# Side-chain replacements in an antibody Fv against a bacterial monooxygenase

The target is a bacterial antibiotic biosynthesis monooxygenase, possibly one domain of a larger protein: MSGKLVVRMAELEIDPDQLEAYRALLAEEIEASVTLEDGVLSLHVVSIKDSPHKIRILEVYASSKAYEVHLRTPHFLKYKSGTAGMVTSLTLVDVEPVMMRAKP

The starting binder is an antibody Fv: VH: QVQLQESGAGLVKPSETLSLTCGVAGGDISLYFWSWIRQPPGKGLEWIGEIFDEEFINYNPSLKSRVTISVDTSKSQFSLKLSSVTAADTAVYYCARDGDDEKITEAFVYWGQGTLVTVSS VL: DIQMTQSPSILSASVGDRVTITCRASQSISDDLAWYQQKPGKAPTLVIYDASNLYSGVPSRFSGTESGTEFTLTISSLQPDDFATYYCQQYDDTSYTFGQGTKLEIK

Backbone model:
Amino acid sequence: MSGKLVVRMAELEIDPDQLEAYRALLAEEIEASVTLEDGVLSLHVVSIKDSPHKIRILEVYASSKAYEVHLRTPHFLKYKSGTAGMVTSLTLVDVEPVMMRAKP
Amino acid sequence: QVQLQESGAGLVKPSETLSLTCGVAGGDISLYFWSWIRQPPGKGLEWIGEIFDEEFINYNPSLKSRVTISVDTSKSQFSLKLSSVTAADTAVYYCARDGDDEKITEAFVYWGQGTLVTVSS
Amino acid sequence: DIQMTQSPSILSASVGDRVTITCRASQSISDDLAWYQQKPGKAPTLVIYDASNLYSGVPSRFSGTESGTEFTLTISSLQPDDFATYYCQQYDDTSYTFGQGTKLEIK
């Protein structure tokens, strides 16, 4: 078996006064991650309906090594340092994939 | 300039827990990976584990059942606990940071000076 | 676990000699290999990263090469400051491993 997938669910709460700035940094990070890293298989970001400051991210990495490489990238570190004062809560939930399907 | 300094008890009794702390100066501890590496006297180097944050920790498989690494960003420190020690755990213990601010690499660029921990009755 | 087998264990040489230290990986590790120098009583210091890249401030007499799973550290003209123990280390997977070391001694 090639590397086991790493699947993470990030649950964030964002300072409502900084939400626009946060989303700009997040968008830049998401685009760079998917475009530049073969090991980042998908990143899907949603907010809870009527609660735009409550963000959920489903993250899929090709392997534990791919996730480790992602954490060392300049685009991830720019996002992490730039948003540190905007994030009021972060929970990373370990999840098991039950079924993950997408059209080609 | 990044500086690392190990601290903790230099003598630990068999079956007890070895506990060390690495103080980090000159950088944001939350942006880097931090490792513990040990060297028994007169012998080679052995990687113990690494931490980025509470959600990303890797351990040497041979030590995993006995090792806990943690980070405290408010104190700019990370820690090692090694349980159920024996004489085989006597070593110089180093903390280290991989990576360089200008170059992406997993090589260990910054090292503490090391601290000897002796496991003896 | 990726095993790193380093040779020789001890190498005796004179100032001005060209010396070569070899490290062999038990499987392919790409260029994910570092070389460290360690003097007695001191922490290791980085010499080469990514198999062949000289780290900042390291003299140009040091070089690294790879061929398949074999990695070589070369010192082209040995200087007194170069007598030390040398370690290779792989970082290709999530568990890092070191070679056993080569002690470079004055002849």

Every structure and outcome described here comes from computational prediction, and none has been measured. Binder residues are marked HC (heavy chain) or LC (light chain), and unmarked residues belong to the target. Numbering is sequential along each chain and follows no antibody scheme.

The site is a helical surface running from Ser64 to Ser81, bordered by the strand residues Arg8, Leu90 and Leu92. In the starting model, HC Leu31 and HC Phe33 of CDR-H1, together with HC Phe52 and HC Phe56 of CDR-H2, cover a patch that includes Tyr67, Leu71, Phe76, Leu77 and Lys80. Beside it, the charged residues Lys65, Glu68 and Arg72 face CDR-L3 and the acidic side chains of HC Glu50, HC Asp98 and HC Glu106. Each mutant is compared with the parent sequence, meaning the best design up to that point.

## HC Phe33Trp

The replacement HC Phe33Trp is predicted to be deleterious, and the parent sequence is kept. The phenylalanine rests against Glu68, Leu71 and Arg72, whereas the mutant cannot be placed reliably on the target. The larger indole may fit this space less well.

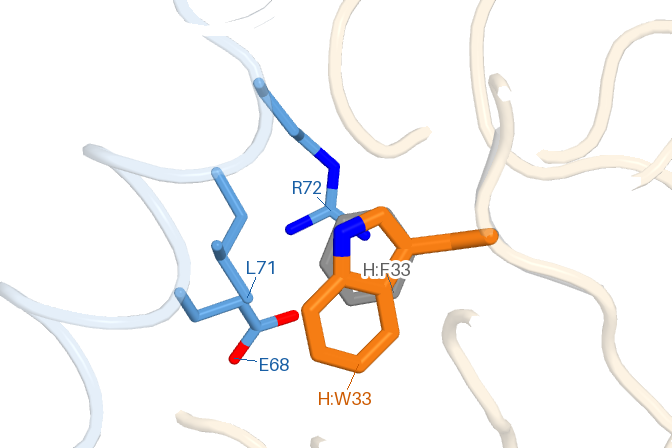
HC Phe33Trp is laid onto the parent's pose beside Glu68, Leu71 and Arg72, with the old side chain gray, the new one orange and target residues blue. In every panel, a dashed line is a polar contact in that particular model; the text counts only contacts that most of the models share.

## HC Phe52Met and HC Asp53Leu

Together, HC Phe52Met and HC Asp53Leu are predicted to be deleterious, so neither is retained. In the parent, the ring contacts Leu71, Phe76, Leu77 and Lys80, while the aspartate just reaches Lys80. The mutant yields no dependable model of the complex. Losing either a flat hydrophobic face or a negative charge near the lysine could be responsible.

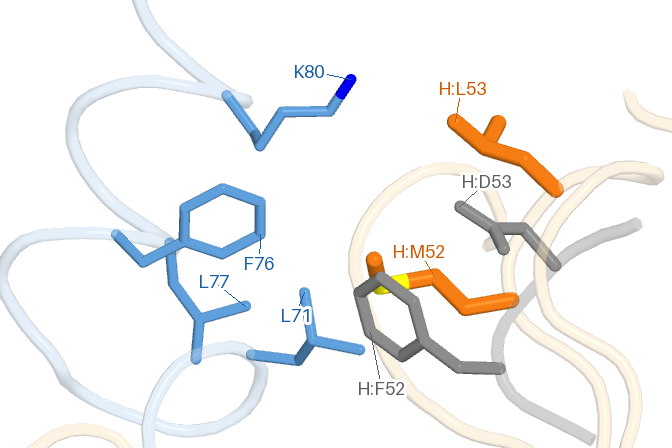
HC Phe52Met and HC Asp53Leu are shown with Leu71, Phe76, Leu77 and Lys80.

## HC Glu106Phe

HC Glu106Phe, in CDR-H3, is predicted to be strongly beneficial, and this mutant becomes the parent sequence. The glutamate forms salt bridges with Lys65 and Arg72 but also lies close to the negative Glu68. Phenylalanine lies against all of these and Val69. It probably helps by removing the repulsion and covering the aliphatic stems of the charged side chains.

Nearby, HC Ile104 now meets Arg72 and Thr73, and LC Asp32 pairs with Lys65. HC Leu31 loses contact with Lys80 and Ser81, as does HC Phe33 with Glu68.

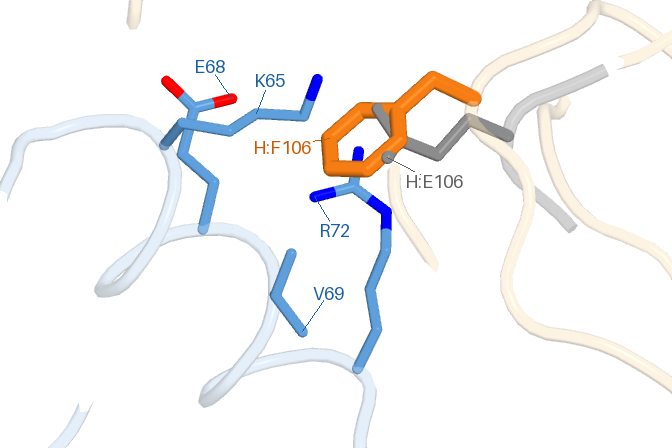
HC Glu106Phe is shown with Lys65, Glu68, Val69 and Arg72.

## HC Phe56Asn and HC Ile104Gln

The mutant carrying HC Phe56Asn and HC Ile104Gln is predicted to be strongly deleterious and is set aside. The parent's phenylalanine covers Tyr67, Glu68 and Leu71, and its isoleucine touches Arg72 and Thr73. With polar amides at both positions, the binding orientation becomes uncertain. Lost hydrophobic contact is a likely cause, although it cannot be assigned to either position.

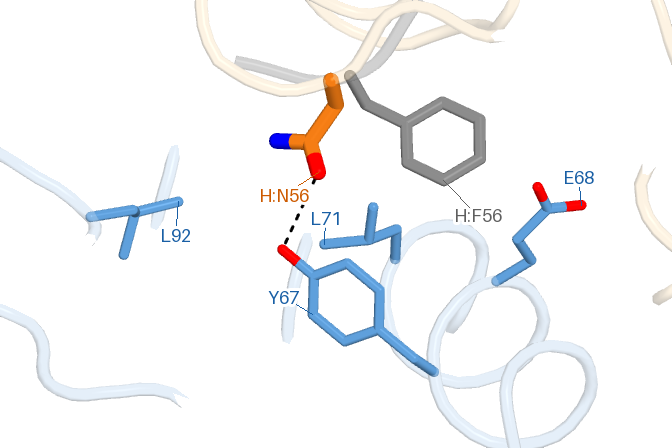
HC Phe56Asn is shown with Tyr67, Glu68, Leu71 and Leu92.

## HC Phe106Ile and LC Thr94Asp

A strongly deleterious effect is predicted for HC Phe106Ile with LC Thr94Asp, and the parent stands. The ring spans Lys65, Glu68, Val69 and Arg72, while the CDR-L3 threonine grazes Ser64 and Glu68. No trustworthy arrangement emerges for the mutant. Branched isoleucine may fail to cover the same surface, or the new aspartate may be repelled by Glu68.

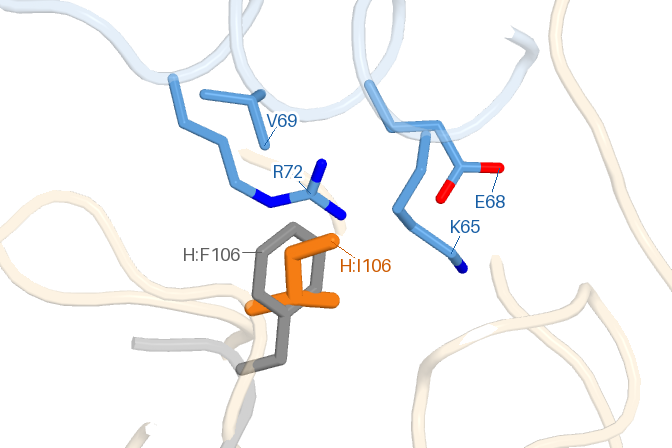
HC Phe106Ile is shown with Lys65, Glu68, Val69 and Arg72.

## HC Phe33Trp and HC Asn58Lys

Combining HC Phe33Trp with HC Asn58Lys is predicted to be deleterious, and both are dropped. Tryptophan keeps the contacts with Leu71 and Arg72 and adds a hydrogen bond to the Leu71 backbone. The lysine, in CDR-H2, forms a salt bridge with Glu68 where asparagine has no lasting partner.

Elsewhere, HC Glu55 shifts from Leu92 to Leu90 and HC Phe56 reaches Leu92, but HC Leu31 leaves Leu77 and HC Phe52 leaves Phe76. The new polar bonds may be too little to repay the disturbed packing.

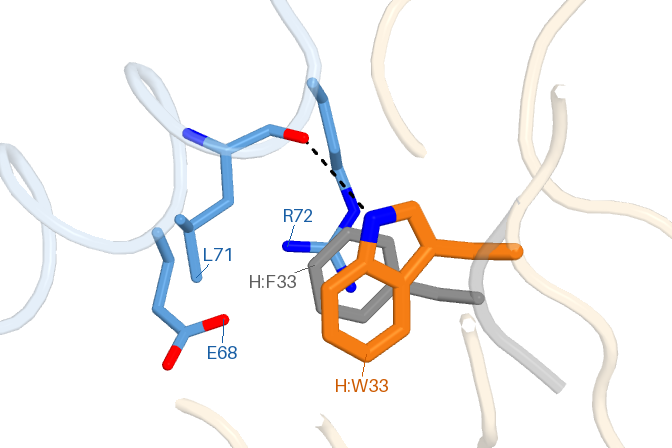
HC Phe33Trp is shown with Glu68, Leu71 and Arg72.

## HC Asp98Thr

In this parent, HC Asp98Thr is predicted to be deleterious and is not adopted. The salt bridge from this CDR-H3 position to Arg72 becomes a hydrogen bond. HC Thr105 settles against Arg72 and gains a backbone hydrogen bond with it, while HC Ile104 loses Arg72 and Thr73 and HC Leu31 loses Leu77. With HC Phe106 already in place of an acid, removing another charged partner of Arg72 may be costly.

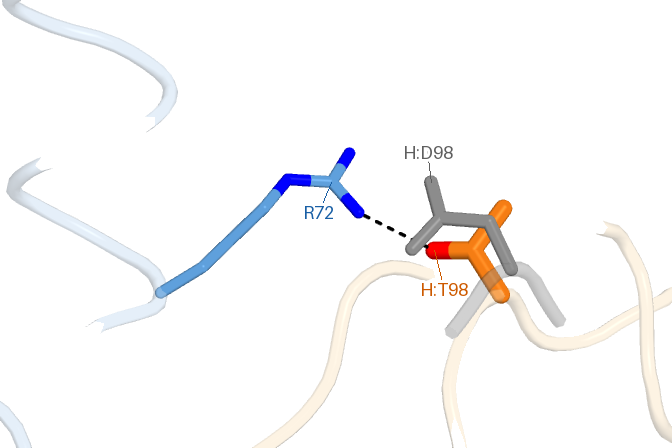
HC Asp98Thr is shown with Arg72.

## HC Glu54Phe and HC Phe106Glu

HC Glu54Phe, accompanied by the reversion HC Phe106Glu, is predicted to be beneficial and gives the new parent sequence. Glutamate at HC 54 makes no persistent contact, whereas phenylalanine extends CDR-H2 onto Leu90 and Leu92. HC Glu106 recovers its salt bridges with Lys65 and Arg72 and its proximity to Glu68, and the neighboring contact changes seen with HC Phe106 are reversed.

This mutant differs from the starting design only by HC Glu54Phe. Its advantage over that design therefore belongs to this replacement, probably through burial of the strand leucines.

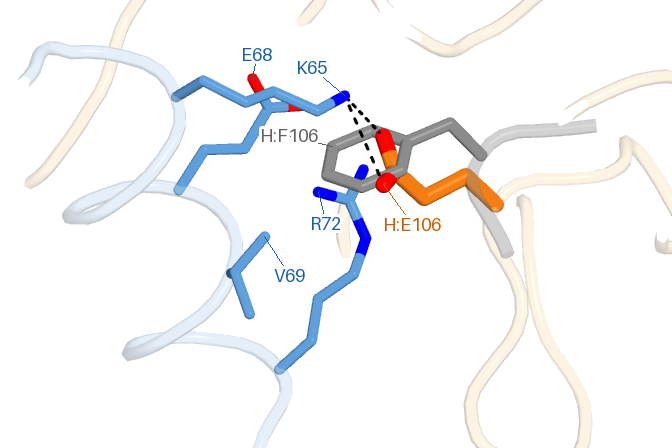
HC Phe106Glu is shown with Lys65, Glu68, Val69 and Arg72.

## HC Phe56Tyr and LC Asp92Tyr

The pair HC Phe56Tyr and LC Asp92Tyr is predicted to be neutral, leaving the parent in place. Tyrosine at HC 56 lies against Tyr67, Glu68 and Leu71 as phenylalanine does, and either residue at LC 92 only brushes Lys65. HC Asp53 gains some packing against Lys80, but the interface is otherwise much the same.

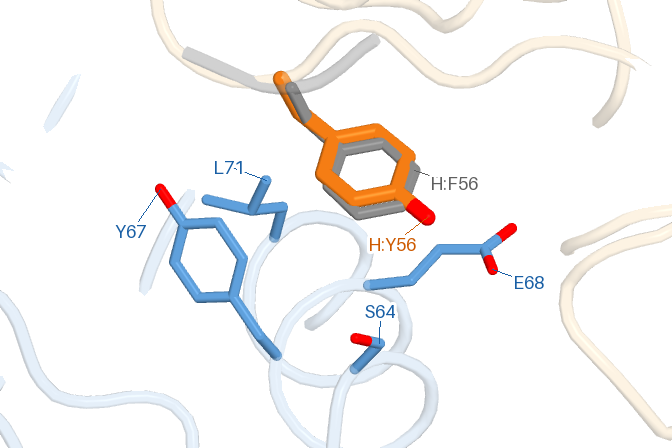
HC Phe56Tyr is shown with Ser64, Tyr67, Glu68 and Leu71.

## HC Phe54Thr and HC Glu106Arg

For HC Phe54Thr with HC Glu106Arg, the predicted effect is neutral, and the parent is retained. Threonine scarcely reaches Leu90 and Leu92. Arginine inverts the glutamate's charge pattern, pairing with Glu68 while lying near the positive Lys65 and Arg72.

LC Asp32 gains a salt bridge with Lys65, HC Asp53 rests against Lys80, and HC Glu55 meets Leu71. Meanwhile, LC Tyr91 and LC Thr94 lose contacts with Lys65, and HC Phe33 leaves Glu68. The neutral result may conceal gains and losses that cancel.

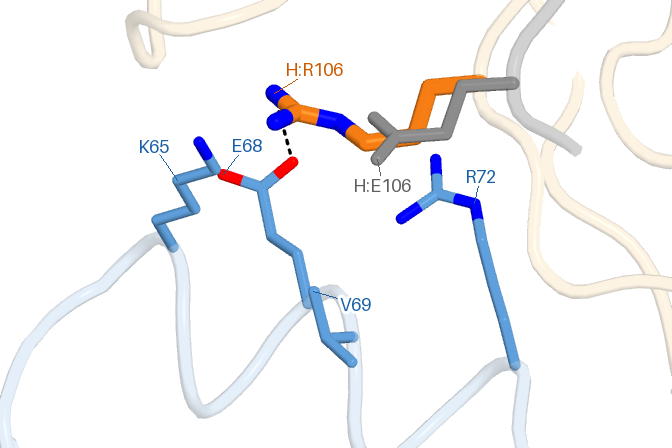
HC Glu106Arg is shown with Lys65, Glu68, Val69 and Arg72.

## HC Leu31Tyr

The CDR-H1 replacement HC Leu31Tyr is predicted to be deleterious, so leucine stays. Both side chains contact Lys80 and Ser81, but tyrosine misses Leu77. Its long, rigid ring may follow this end of the helical surface less closely.

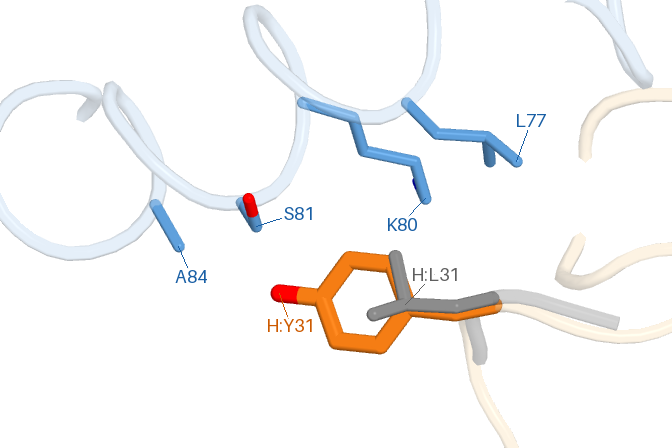
HC Leu31Tyr is shown with Leu77, Lys80, Ser81 and Ala84.

## HC Asp53Tyr

HC Asp53Tyr is predicted to be strongly deleterious and is discarded. In the current parent, the aspartate forms a salt bridge with Lys80, whereas tyrosine finds no stable partner. HC Phe52 also loses Lys80 and HC Phe33 loses Glu68, although HC Glu55 gains a hydrogen bond to Tyr67. The aspartate may both attract the lysine and hold it against the neighboring ring.

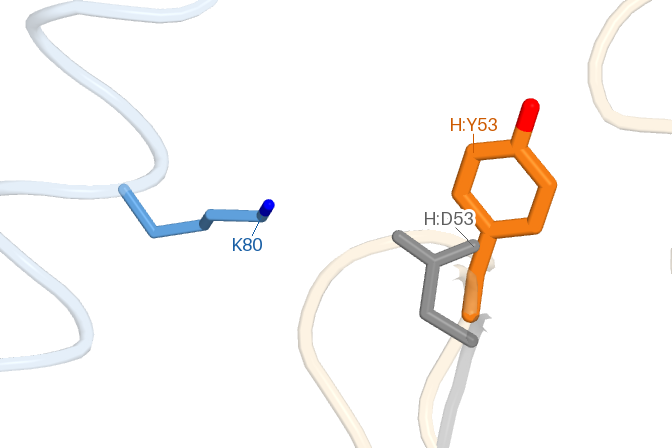
HC Asp53Tyr is shown with Lys80.

## HC Phe52Leu and HC Asp53Tyr

When HC Phe52Leu accompanies HC Asp53Tyr, the prediction is again strongly deleterious, and the parent is unchanged. The mutant lacks both the acid that pairs with Lys80 and the ring that covers Leu71, Phe76, Leu77 and Lys80, and its position on the target is unresolved. Because the tyrosine is so damaging alone, little can be concluded about the leucine.

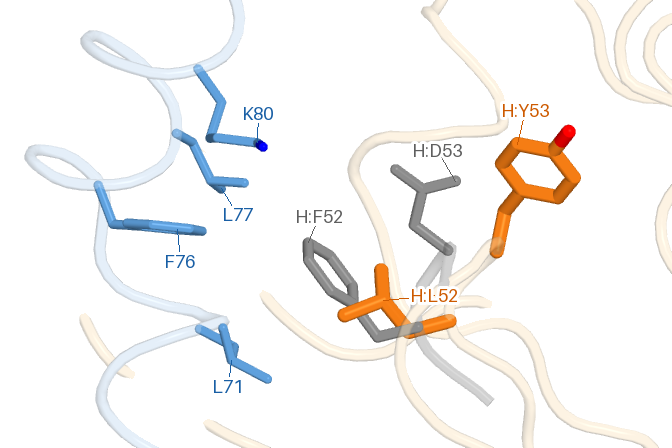
HC Phe52Leu and HC Asp53Tyr are shown with Leu71, Phe76, Leu77 and Lys80.

## HC Phe54Glu and HC Ile104Asn

Introducing HC Phe54Glu and HC Ile104Asn is predicted to be deleterious, and neither is carried forward. The ring's contact with Leu90 and Leu92 dwindles to a glancing touch between glutamate and Leu92, while HC Asp53 gains packing against Lys80. Neither residue at HC 104 engages the target consistently here, which suggests that the lost ring is the main cause.

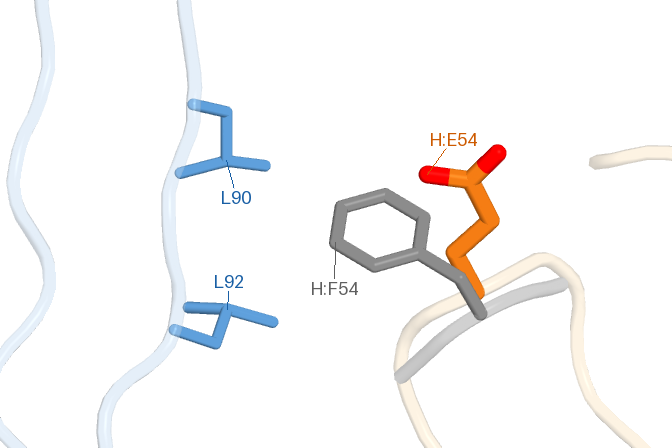
HC Phe54Glu is shown with Leu90 and Leu92.

## HC Asp98Trp and LC Asp93Trp

The double replacement HC Asp98Trp and LC Asp93Trp is predicted to be strongly deleterious, so the parent remains. Tryptophan at HC 98 leans against Arg72 but cannot reproduce the salt bridge. HC Glu106 also loses its pairing with Lys65, its packing against Arg72 and its proximity to Glu68. LC 93 makes only marginal contact with Lys65 before and after, so crowding within CDR-H3 is the more plausible explanation.

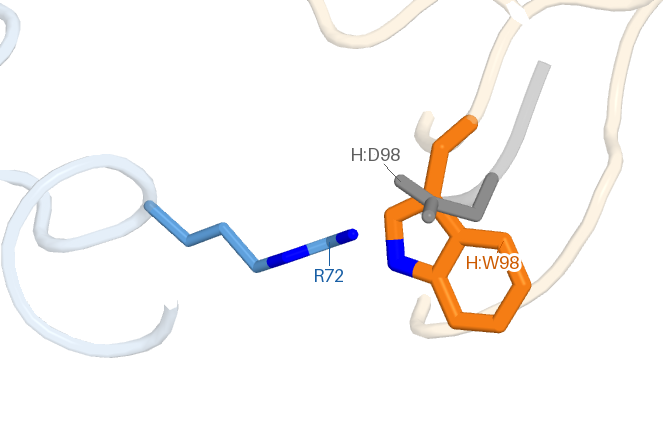
HC Asp98Trp is shown with Arg72.

## HC Phe33Glu and HC Glu55Phe

HC Phe33Glu together with HC Glu55Phe is predicted to be strongly deleterious and is not kept. The parent's HC Phe33 contacts Glu68, Leu71 and Arg72. Its HC Glu55 makes backbone hydrogen bonds with Arg8 and Tyr67, pairs with Lys80 and touches Leu92. The mutant gives no convincing complex, perhaps because it brings an acid toward Glu68, dismantles that polar network, or both.

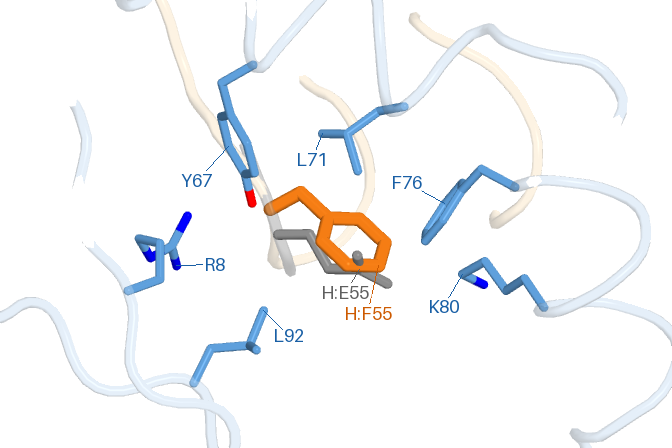
HC Glu55Phe is shown with Arg8, Tyr67, Leu71, Phe76, Lys80 and Leu92.

## HC Phe56Leu and HC Asp98Thr

The combination of HC Phe56Leu and HC Asp98Thr is predicted to be beneficial, and both enter the parent sequence. Leucine preserves the contacts with Tyr67, Glu68 and Leu71, and threonine exchanges the salt bridge with Arg72 for a hydrogen bond. HC Asp53 gains packing against Lys80, and HC Glu55 meets Leu71 while giving up its backbone hydrogen bond with Arg8.

HC Asp98Thr alone is predicted to be deleterious in the earlier parent bearing HC Phe106. Here HC Glu106 may make the aspartate's charge dispensable, or the smaller leucine may let CDR-H2 settle well enough to outweigh a cost. No mutant separates these possibilities.

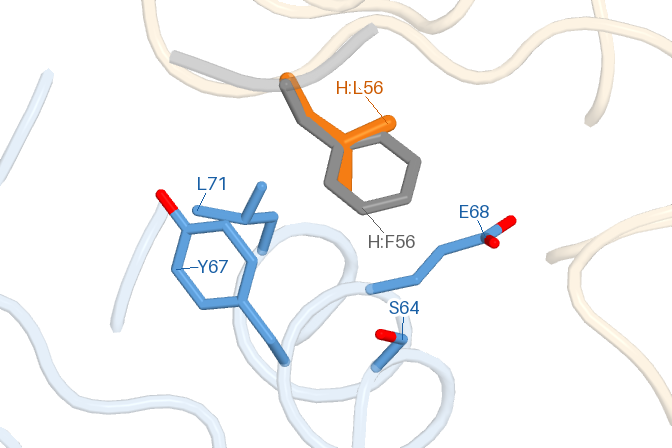
HC Phe56Leu is shown with Ser64, Tyr67, Glu68 and Leu71.

## The design with HC Glu54Phe, HC Phe56Leu and HC Asp98Thr

The best design of the series carries these three replacements. It is predicted to be far better than the starting design, and its interface is modelled with confidence.

Its sequence is: VH: QVQLQESGAGLVKPSETLSLTCGVAGGDISLYFWSWIRQPPGKGLEWIGEIFDFELINYNPSLKSRVTISVDTSKSQFSLKLSSVTAADTAVYYCARTGDDEKITEAFVYWGQGTLVTVSS VL: DIQMTQSPSILSASVGDRVTITCRASQSISDDLAWYQQKPGKAPTLVIYDASNLYSGVPSRFSGTESGTEFTLTISSLQPDDFATYYCQQYDDTSYTFGQGTKLEIK

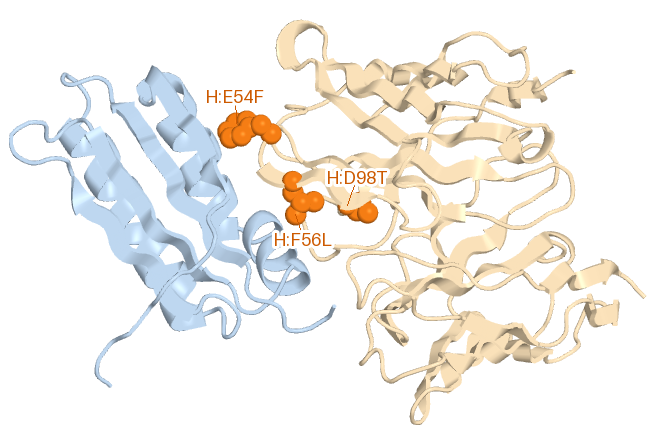
The whole complex is shown with the target pale blue, the binder pale orange and the side chains that differ from the start as orange spheres.

## What the target wants from a binder

The predictions favor a hydrophobic heavy-chain surface that spans both helices and strands. This means leucine at HC 31, phenylalanine at HC 33 and HC 52 around Leu71, and phenylalanine at HC 54 over Leu90 and Leu92. HC 56 appears to accept either leucine or an aromatic ring. Among these nonpolar residues, the favored models keep acids at HC 53 and HC 55 to pair with Lys80, with the clearest evidence for HC Asp53.

The cluster of Lys65, Glu68 and Arg72 admits more than one solution. The best design meets it with HC Glu50, HC Glu106, a small polar residue at HC 98, and hydrogen bonds from HC Thr105, LC Tyr91 and LC Tyr96. Phenylalanine at HC 106 is strongly favored in the starting background, but it is untested alongside HC Phe54.

The predictions disfavor larger rings at HC 31 and HC 33 and loss of the acid at HC 53. Less directly, paired replacements argue against bulk at HC 98 and against turning the hydrophobic contacts at HC 33, HC 54 and HC 56 into acids or amides. Added hydrogen bonds and salt bridges do not ensure a better prediction, so each should be weighed against the packing lost around it.